# Mutating a nanobody against a PemK/MazF family toxin

The nanobody covers a patch of strands and loops on the type II toxin-antitoxin system PemK/MazF family toxin of Flammeovirga yaeyamensis. On one side, a tryptophan lies near a run of charged strand residues. On the other, a loop presents a proline and accessible backbone groups.

Target sequence: MLKKYQMYWVDLTPQNNKKNEMTGKERPCVIFENDLILNANGNTVCYAIPITTKVTGNTILGVQLSKLVTGLPQDSEIVLTQMRVISKDRLRDFIISLPKEKQNELDKKMKFMLDI

Starting nanobody: QVQLQESGGGLVQAGGSLRLSCAASEHTDNINFVGWFRQAPGKEREFVAAISWNGVMTYYADSVKGRFTISRDNAKRTQYLQMSSLKPEDTAVYYCAARLELIRSTSEEDYDYWGQGTQVTVSS

Modelled complex:
Amino acid sequence: MLKKYQMYWVDLTPQNNKKNEMTGKERPCVIFENDLILNANGNTVCYAIPITTKVTGNTILGVQLSKLVTGLPQDSEIVLTQMRVISKDRLRDFIISLPKEKQNELDKKMKFMLDI
Amino acid sequence: QVQLQESGGGLVQAGGSLRLSCAASEHTDNINFVGWFRQAPGKEREFVAAISWNGVMTYYADSVKGRFTISRDNAKRTQYLQMSSLKPEDTAVYYCAARLELIRSTSEEDYDYWGQGTQVTVSS
């Protein structure tokens, strides 16, 4: 069962390169979607927000993540403006669930970005 | 700017073992992955193995799984490719490569820095 605020490696490989595992491009993403919609029967997609290590350090629309928290090789940033729809069958390894403080920060910045 | 230097290539008989090393220069870039590619005469360069900069995550081409092991010494900024059960088809120039993006990829165009290569020759 998928949950909002979970981080996964996501396979962004173009469709024609799926004959071998790990032959494509995988990027960490945070699932950002209501759990009921996320797990609704027949729903094959979810909203996810990519993570980058090209941190800007000072952005209204970025959430900073320590490598000590994520286990990723470098400090990273959730890039809210890059939120996208992905197929659930592109989800790969689980990384972490965001700590509560980061969940709250992400919510506030998403509300700001969407003007709601 | 990262400079990568391979070493440990050479001639080895089939069934033998060889360890390649790749040292990265001191740098300010945020490297996320380091890995190895190889190119045999007349063939395209192909992915062999990669390891995350913190040494936690590894991934391999199917053709080398179970025979090759990638590892890393973070203090020395050095990764190693331990090659075992070598076959003549493993003969190639082996290239060390580094990736700045937080993207796991097996495609050579996604790697940002490259070493000059080291020859591995496996005789029958």

Numbering is sequential along each chain. At the start, the binder's CDR1 and CDR2 meet target W9 and the loop from G71 to Q74, while CDR3 lies along the target strand from K25 to P28. All structures and binding effects here are computed predictions, and none has been measured. Each step mutates the best design so far, the incumbent, and is compared with it.

## Step 1: N32->Y

N32->Y in CDR1 is predicted to be strongly deleterious. The asparagine hydrogen bonds to target T53 and rests against both T53 and P73. With tyrosine, the binder has no reliable placement, perhaps because the ring is too large for this space.

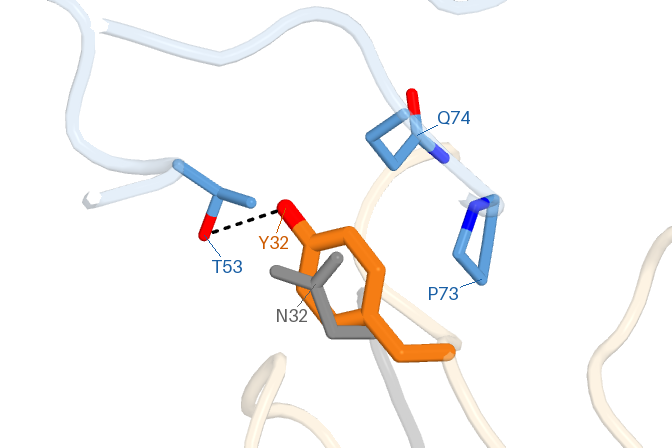
N32->Y, with the old side chain in gray, the new one in orange and target T53, P73 and Q74 in blue. Throughout, dashed lines are the polar contacts of just the one model drawn; the text counts only contacts that most of the models share.

## Step 2: L102->Y and I103->L

With L102->Y and I103->L together in CDR3, predicted binding is greatly reduced. Binder L102 spans target W9, P28, T53 and P73, while I103 lies against target K25 and R27. The variant settles into no convincing arrangement, and this step cannot divide the blame between the mutations.

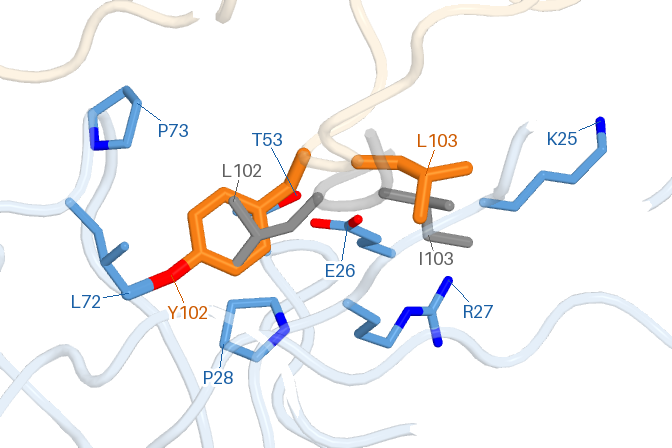
L102->Y and I103->L near target K25, R27, P28, T53 and P73.

## Step 3: M57->I

The CDR2 mutation M57->I is predicted to be neutral. Methionine leans on target W9, whereas the shorter, branched isoleucine only grazes it. Close packing here therefore seems to contribute little, and the incumbent keeps its methionine.

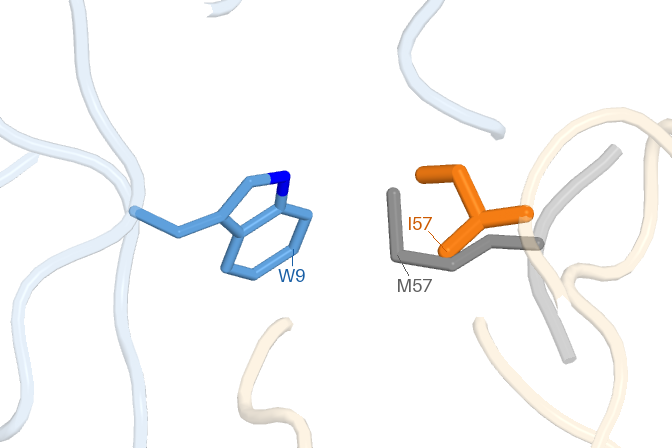
M57->I beside target W9.

## Step 4: I103->T

Predicted binding is essentially unchanged by I103->T, which is not kept. Threonine retains target R27 and exchanges K25 for E26. Binder N54 and M57 both gain contact with target L72, while binder N32 stops packing against target T53, and binder E101 against target K54. These shifts may roughly cancel.

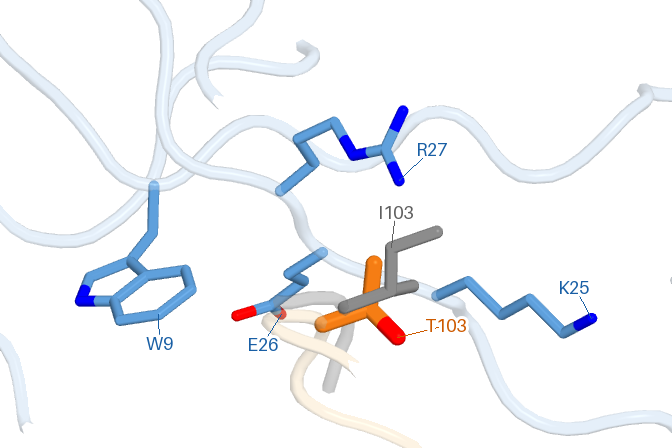
I103->T with target W9, K25, E26 and R27.

## Step 5: L102->N and I103->H

Pairing L102->N with I103->H is computed to be highly unfavorable. Two aliphatic side chains that cover the target strand and reach P73 become polar, and no dependable complex emerges. Asparagine plausibly suits the leucine's largely nonpolar surroundings poorly, though the histidine may also contribute.

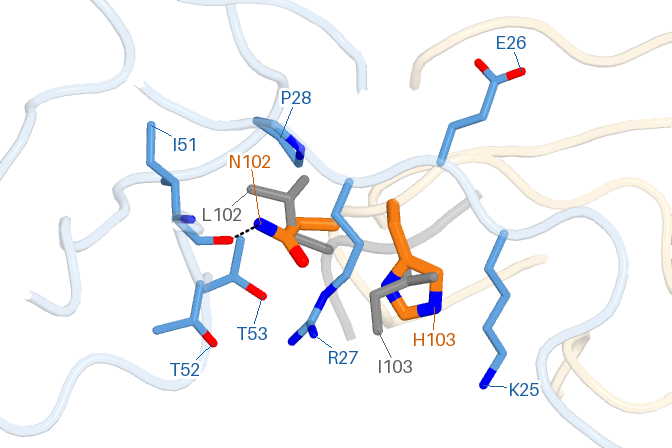
L102->N and I103->H near target K25, E26, R27, P28 and T53.

## Step 6: N32->F

N32->F is predicted to diminish binding sharply. Phenylalanine cannot reproduce the hydrogen bond to target T53, and the binder's position becomes uncertain. Since it fares like tyrosine, the shared bulky ring is a likelier cause than the tyrosine hydroxyl.

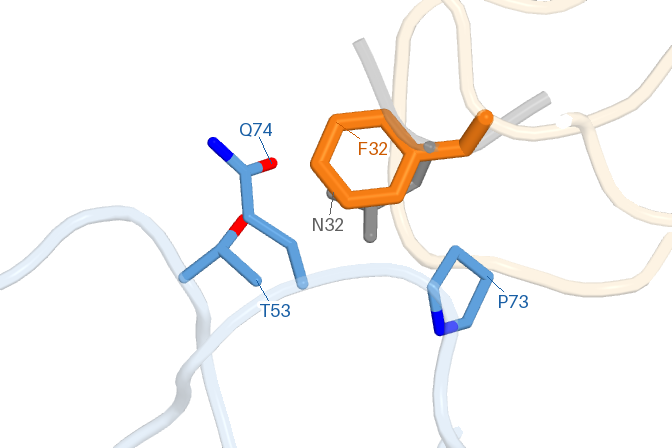
N32->F beside target T53, P73 and Q74.

## Step 7: L102->Y

On its own, L102->Y is predicted to be harmful. Leucine fits among target W9, P28, T53 and P73, where a long, flat tyrosine may not, although the modelled complex is too uncertain to show this. The penalty is milder than in step 2, suggesting that I103->L adds to the damage there.

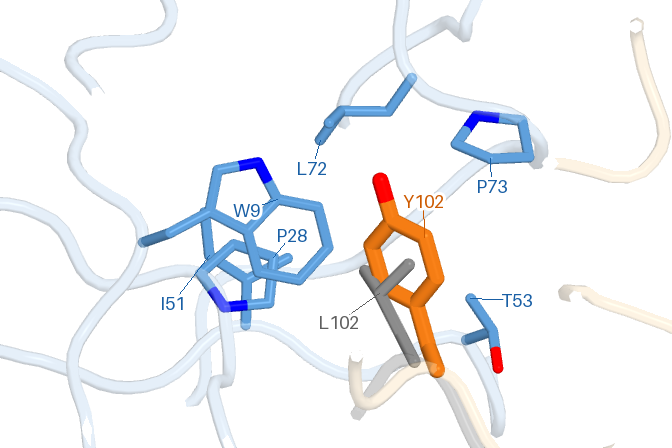
L102->Y among target W9, P28, T53, L72 and P73.

## Step 8: R104->G

Predicted binding is severely reduced by R104->G in CDR3. The arginine lies against target W9, forms salt bridges with E26 and D93, and hydrogen bonds backbone to backbone with E26. Glycine gives no trustworthy docking geometry. It removes the side chain and probably loosens the loop too.

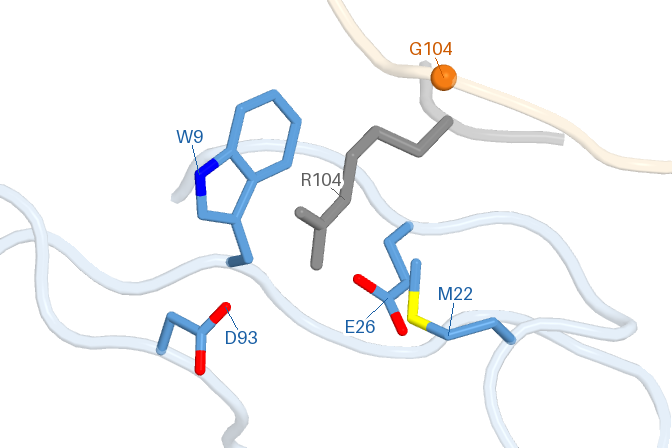
R104->G laid onto the earlier design's pose, with target W9, M22, E26 and D93.

## Step 9: S52->I

In CDR2, S52->I is computed to be very unfavorable. The small serine sits directly against target P73, and with isotolene's larger, branched side chain in its place, no well-defined complex forms. There may simply be little room beside the proline.

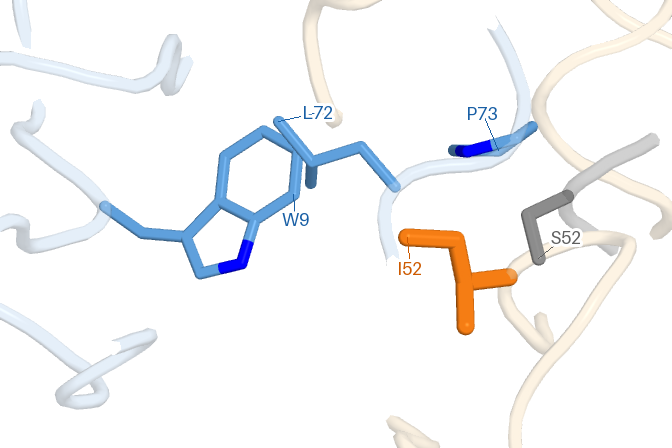
S52->I near target W9, L72 and P73.

## Step 10: T58->S and I103->S

Together, T58->S and I103->S are predicted to boost binding, and both enter the incumbent. Position 58 in CDR2 has no persistent target contact before or after. Serine at 103 keeps target R27 but releases K25.

Elsewhere, binder N54 gains a hydrogen bond to the backbone of target L72, and binder M57 packs against that leucine. Packing is lost between binder N32, E101 and L102 and target T53, K54 and W9, respectively. The neutral step 4 shows much the same shifts, so they do not readily explain the gain, and neither mutation can be credited alone.

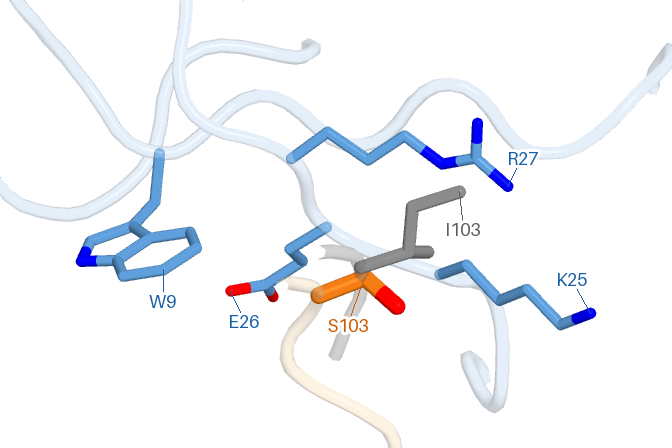
I103->S with target W9, K25, E26 and R27.

## Step 11: R104->S

R104->S is predicted to be very harmful. Serine has neither the charge to pair with target E26 and D93 nor the length to cover W9, and the binder cannot be placed with confidence. This points to the missing arginine side chain, beyond any flexibility peculiar to glycine.

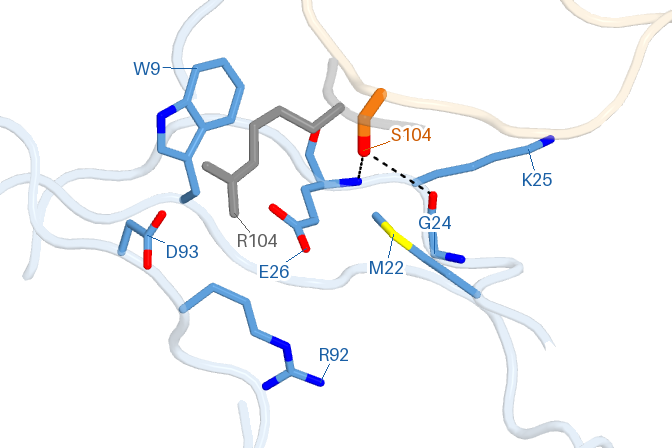
R104->S near target W9, E26, R92 and D93.

## Step 12: S52->D

With S52->D, predicted binding is reduced. Aspartate still touches target P73, but neighbouring binder N54 loses its own contact with P73 and its hydrogen bond to the target G71 backbone. The larger, charged group appears to disturb how CDR2 meets this loop.

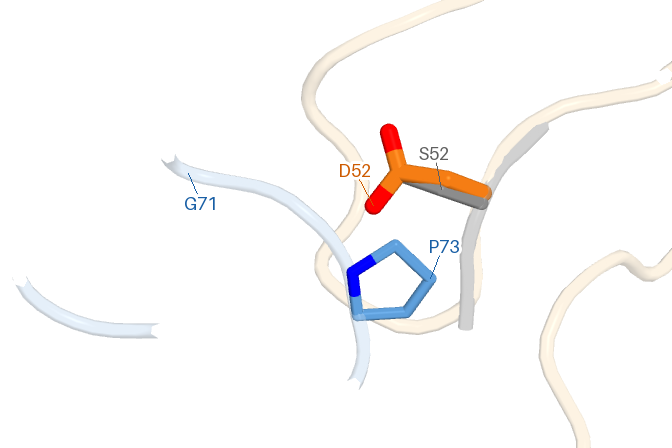
S52->D beside target G71 and P73.

## Step 13: S103->F and R104->V

The combination of S103->F and R104->V is computed to be strongly unfavorable. A large ring replaces the serine against target R27, valine cannot form the salt bridges to E26 and D93, and no clear binding mode remains. Losing arginine could be enough, so the phenylalanine's share is unknown.

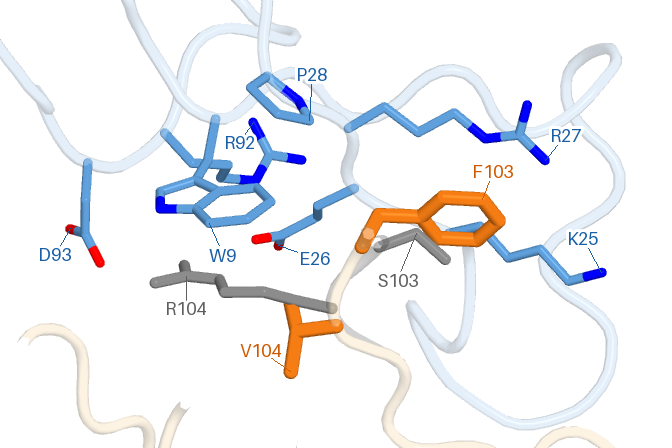
S103->F and R104->V laid onto the earlier design's pose, with target W9, E26, R27 and D93.

## Step 14: E108->P

E108->P in CDR3 is predicted to be beneficial and is carried forward. Neither residue makes lasting contact with the target, so contacts do not explain the result. Proline might restrict the loop to a useful shape, or removing the charge might help.

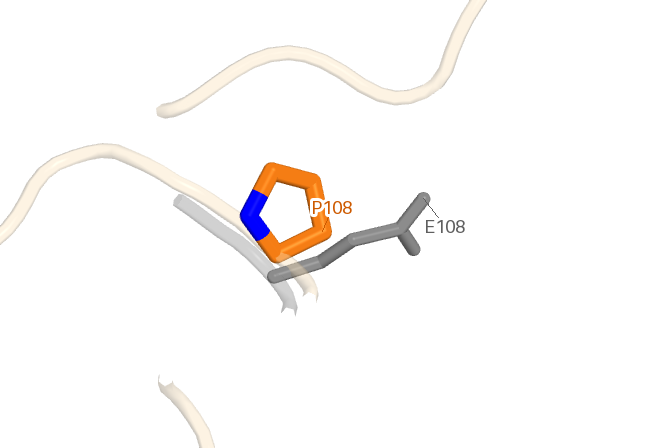
E108->P, with no target residue close enough to be drawn.

## Step 15: S52->V

S52->V is predicted to diminish binding. Valine preserves the contact with target P73, and binder M57 even gains one with target I95, so no obvious loss accounts for the outcome. Taken with isoleucine and aspartate, it suggests that this position prefers serine's small size or its hydroxyl.

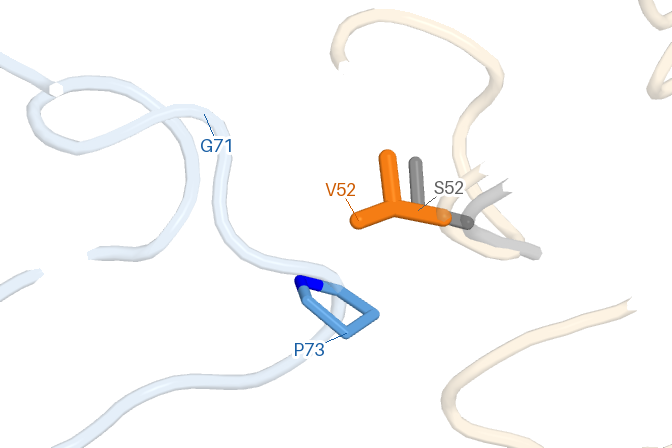
S52->V beside target G71 and P73.

## Step 16: S103->Y

After S103->Y, predicted binding is greatly reduced. In the current incumbent, the serine only brushes target W9, E26 and R27. Tyrosine both packs against R27 and hydrogen bonds to it, so the contacts alone would mislead. Accommodating a ring between binder L102 and R104 may cost more than they return.

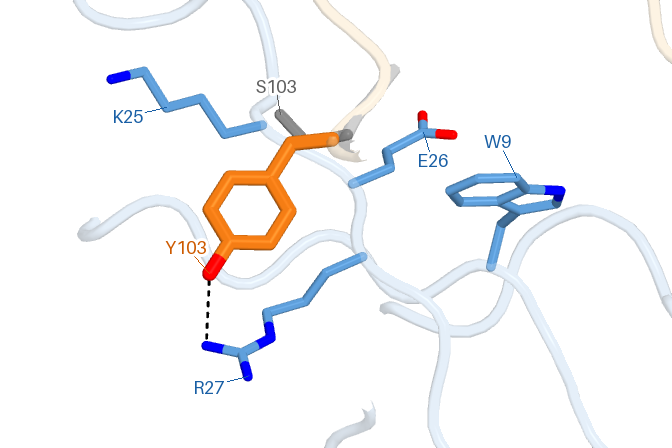
S103->Y with target W9, K25, E26 and R27.

## Step 17: N32->A

N32->A is computed to be highly favorable and joins the incumbent. By this stage, the asparagine lies against target P73 and Q74 and hydrogen bonds to Q74. Alanine hardly reaches either, but binder N30 and L100 each gain a backbone hydrogen bond to Q74. Trimming the side chain probably lets that glutamine settle against the binder's main chain, which also fits the poor showing of both aromatic replacements.

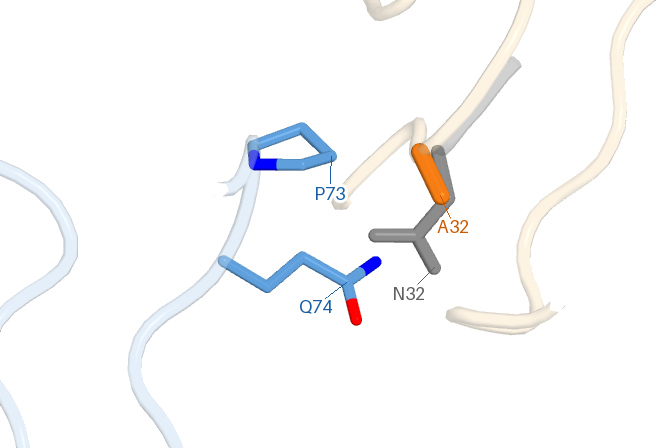
N32->A beside target P73 and Q74.

## Step 18: L102->S

L102->S is predicted to be deleterious. Leucine now nestles among target P28, T53, L72 and P73, and serine trades all this for a hydrogen bond to T53. Binder A32 and F33 pick up target P73, while binder N30 stops packing against Q74. The new interactions apparently cannot replace the buried nonpolar surface.

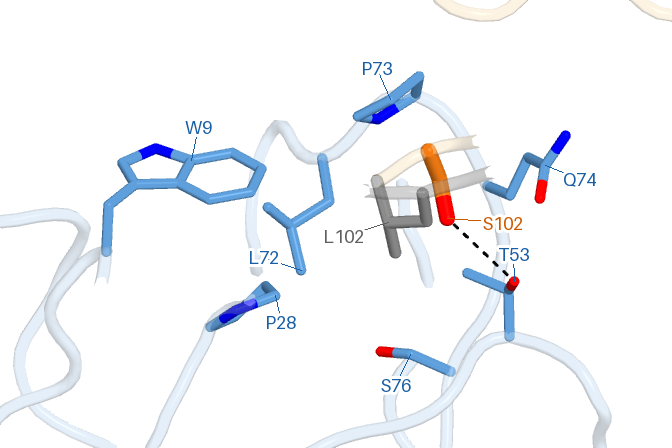
L102->S among target P28, T53, L72 and P73.

## Step 19: L102->E

Predicted binding is sharply reduced with L102->E. Glutamate loses target P28 but keeps T53, L72 and P73, and it also reaches Q74 and hydrogen bonds to its backbone. Binder A32 and F33 again gain P73. The likely cost is stripping water from a carboxylate with no positive partner to compensate.

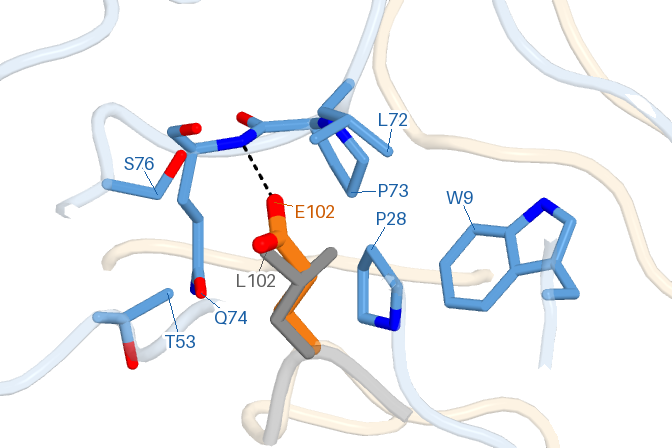
L102->E among target P28, T53, L72, P73 and Q74.

## The resulting design and what the target wants

The best design carries N32->A, T58->S, I103->S and E108->P. Its predicted binding is greatly improved over the start, and its interface is modelled with confidence.

Final sequence: QVQLQESGGGLVQAGGSLRLSCAASEHTDNIAFVGWFRQAPGKEREFVAAISWNGVMSYYADSVKGRFTISRDNAKRTQYLQMSSLKPEDTAVYYCAARLELSRSTSPEDYDYWGQGTQVTVSS

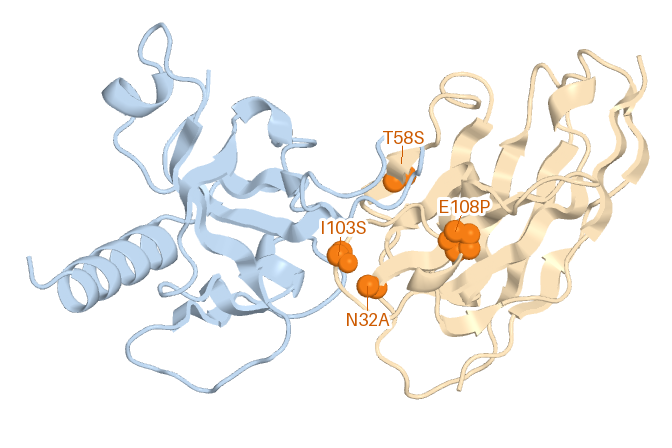
The whole final complex, with the target in pale blue, the binder in pale orange and the side chains that differ from the start as orange spheres.

The predictions favor two CDR3 anchors: leucine at 102, filling the patch of target P28, T53, L72 and P73, and arginine at 104, covering target W9 while pairing with E26 and D93. Around them, binder F33 and M57 lie against W9, and binder D110 forms a salt bridge with target K25, although binder R99 brings a like charge near that lysine. Hydrogen bonds hold the target loop, from binder N54 to the G71 and L72 backbone and from the backbone of binder N30 and L100 to Q74.

Beside the anchors, the predictions favor small residues: alanine at 32, serine at 52 and a modest side chain at 103, where serine's benefit is seen only together with T58->S. Proline is favored at 108, away from the contact surface. They argue against aromatic rings at 32, 102 and 103, larger residues at 52, polar or charged ones at 102, and giving up the arginine at 104.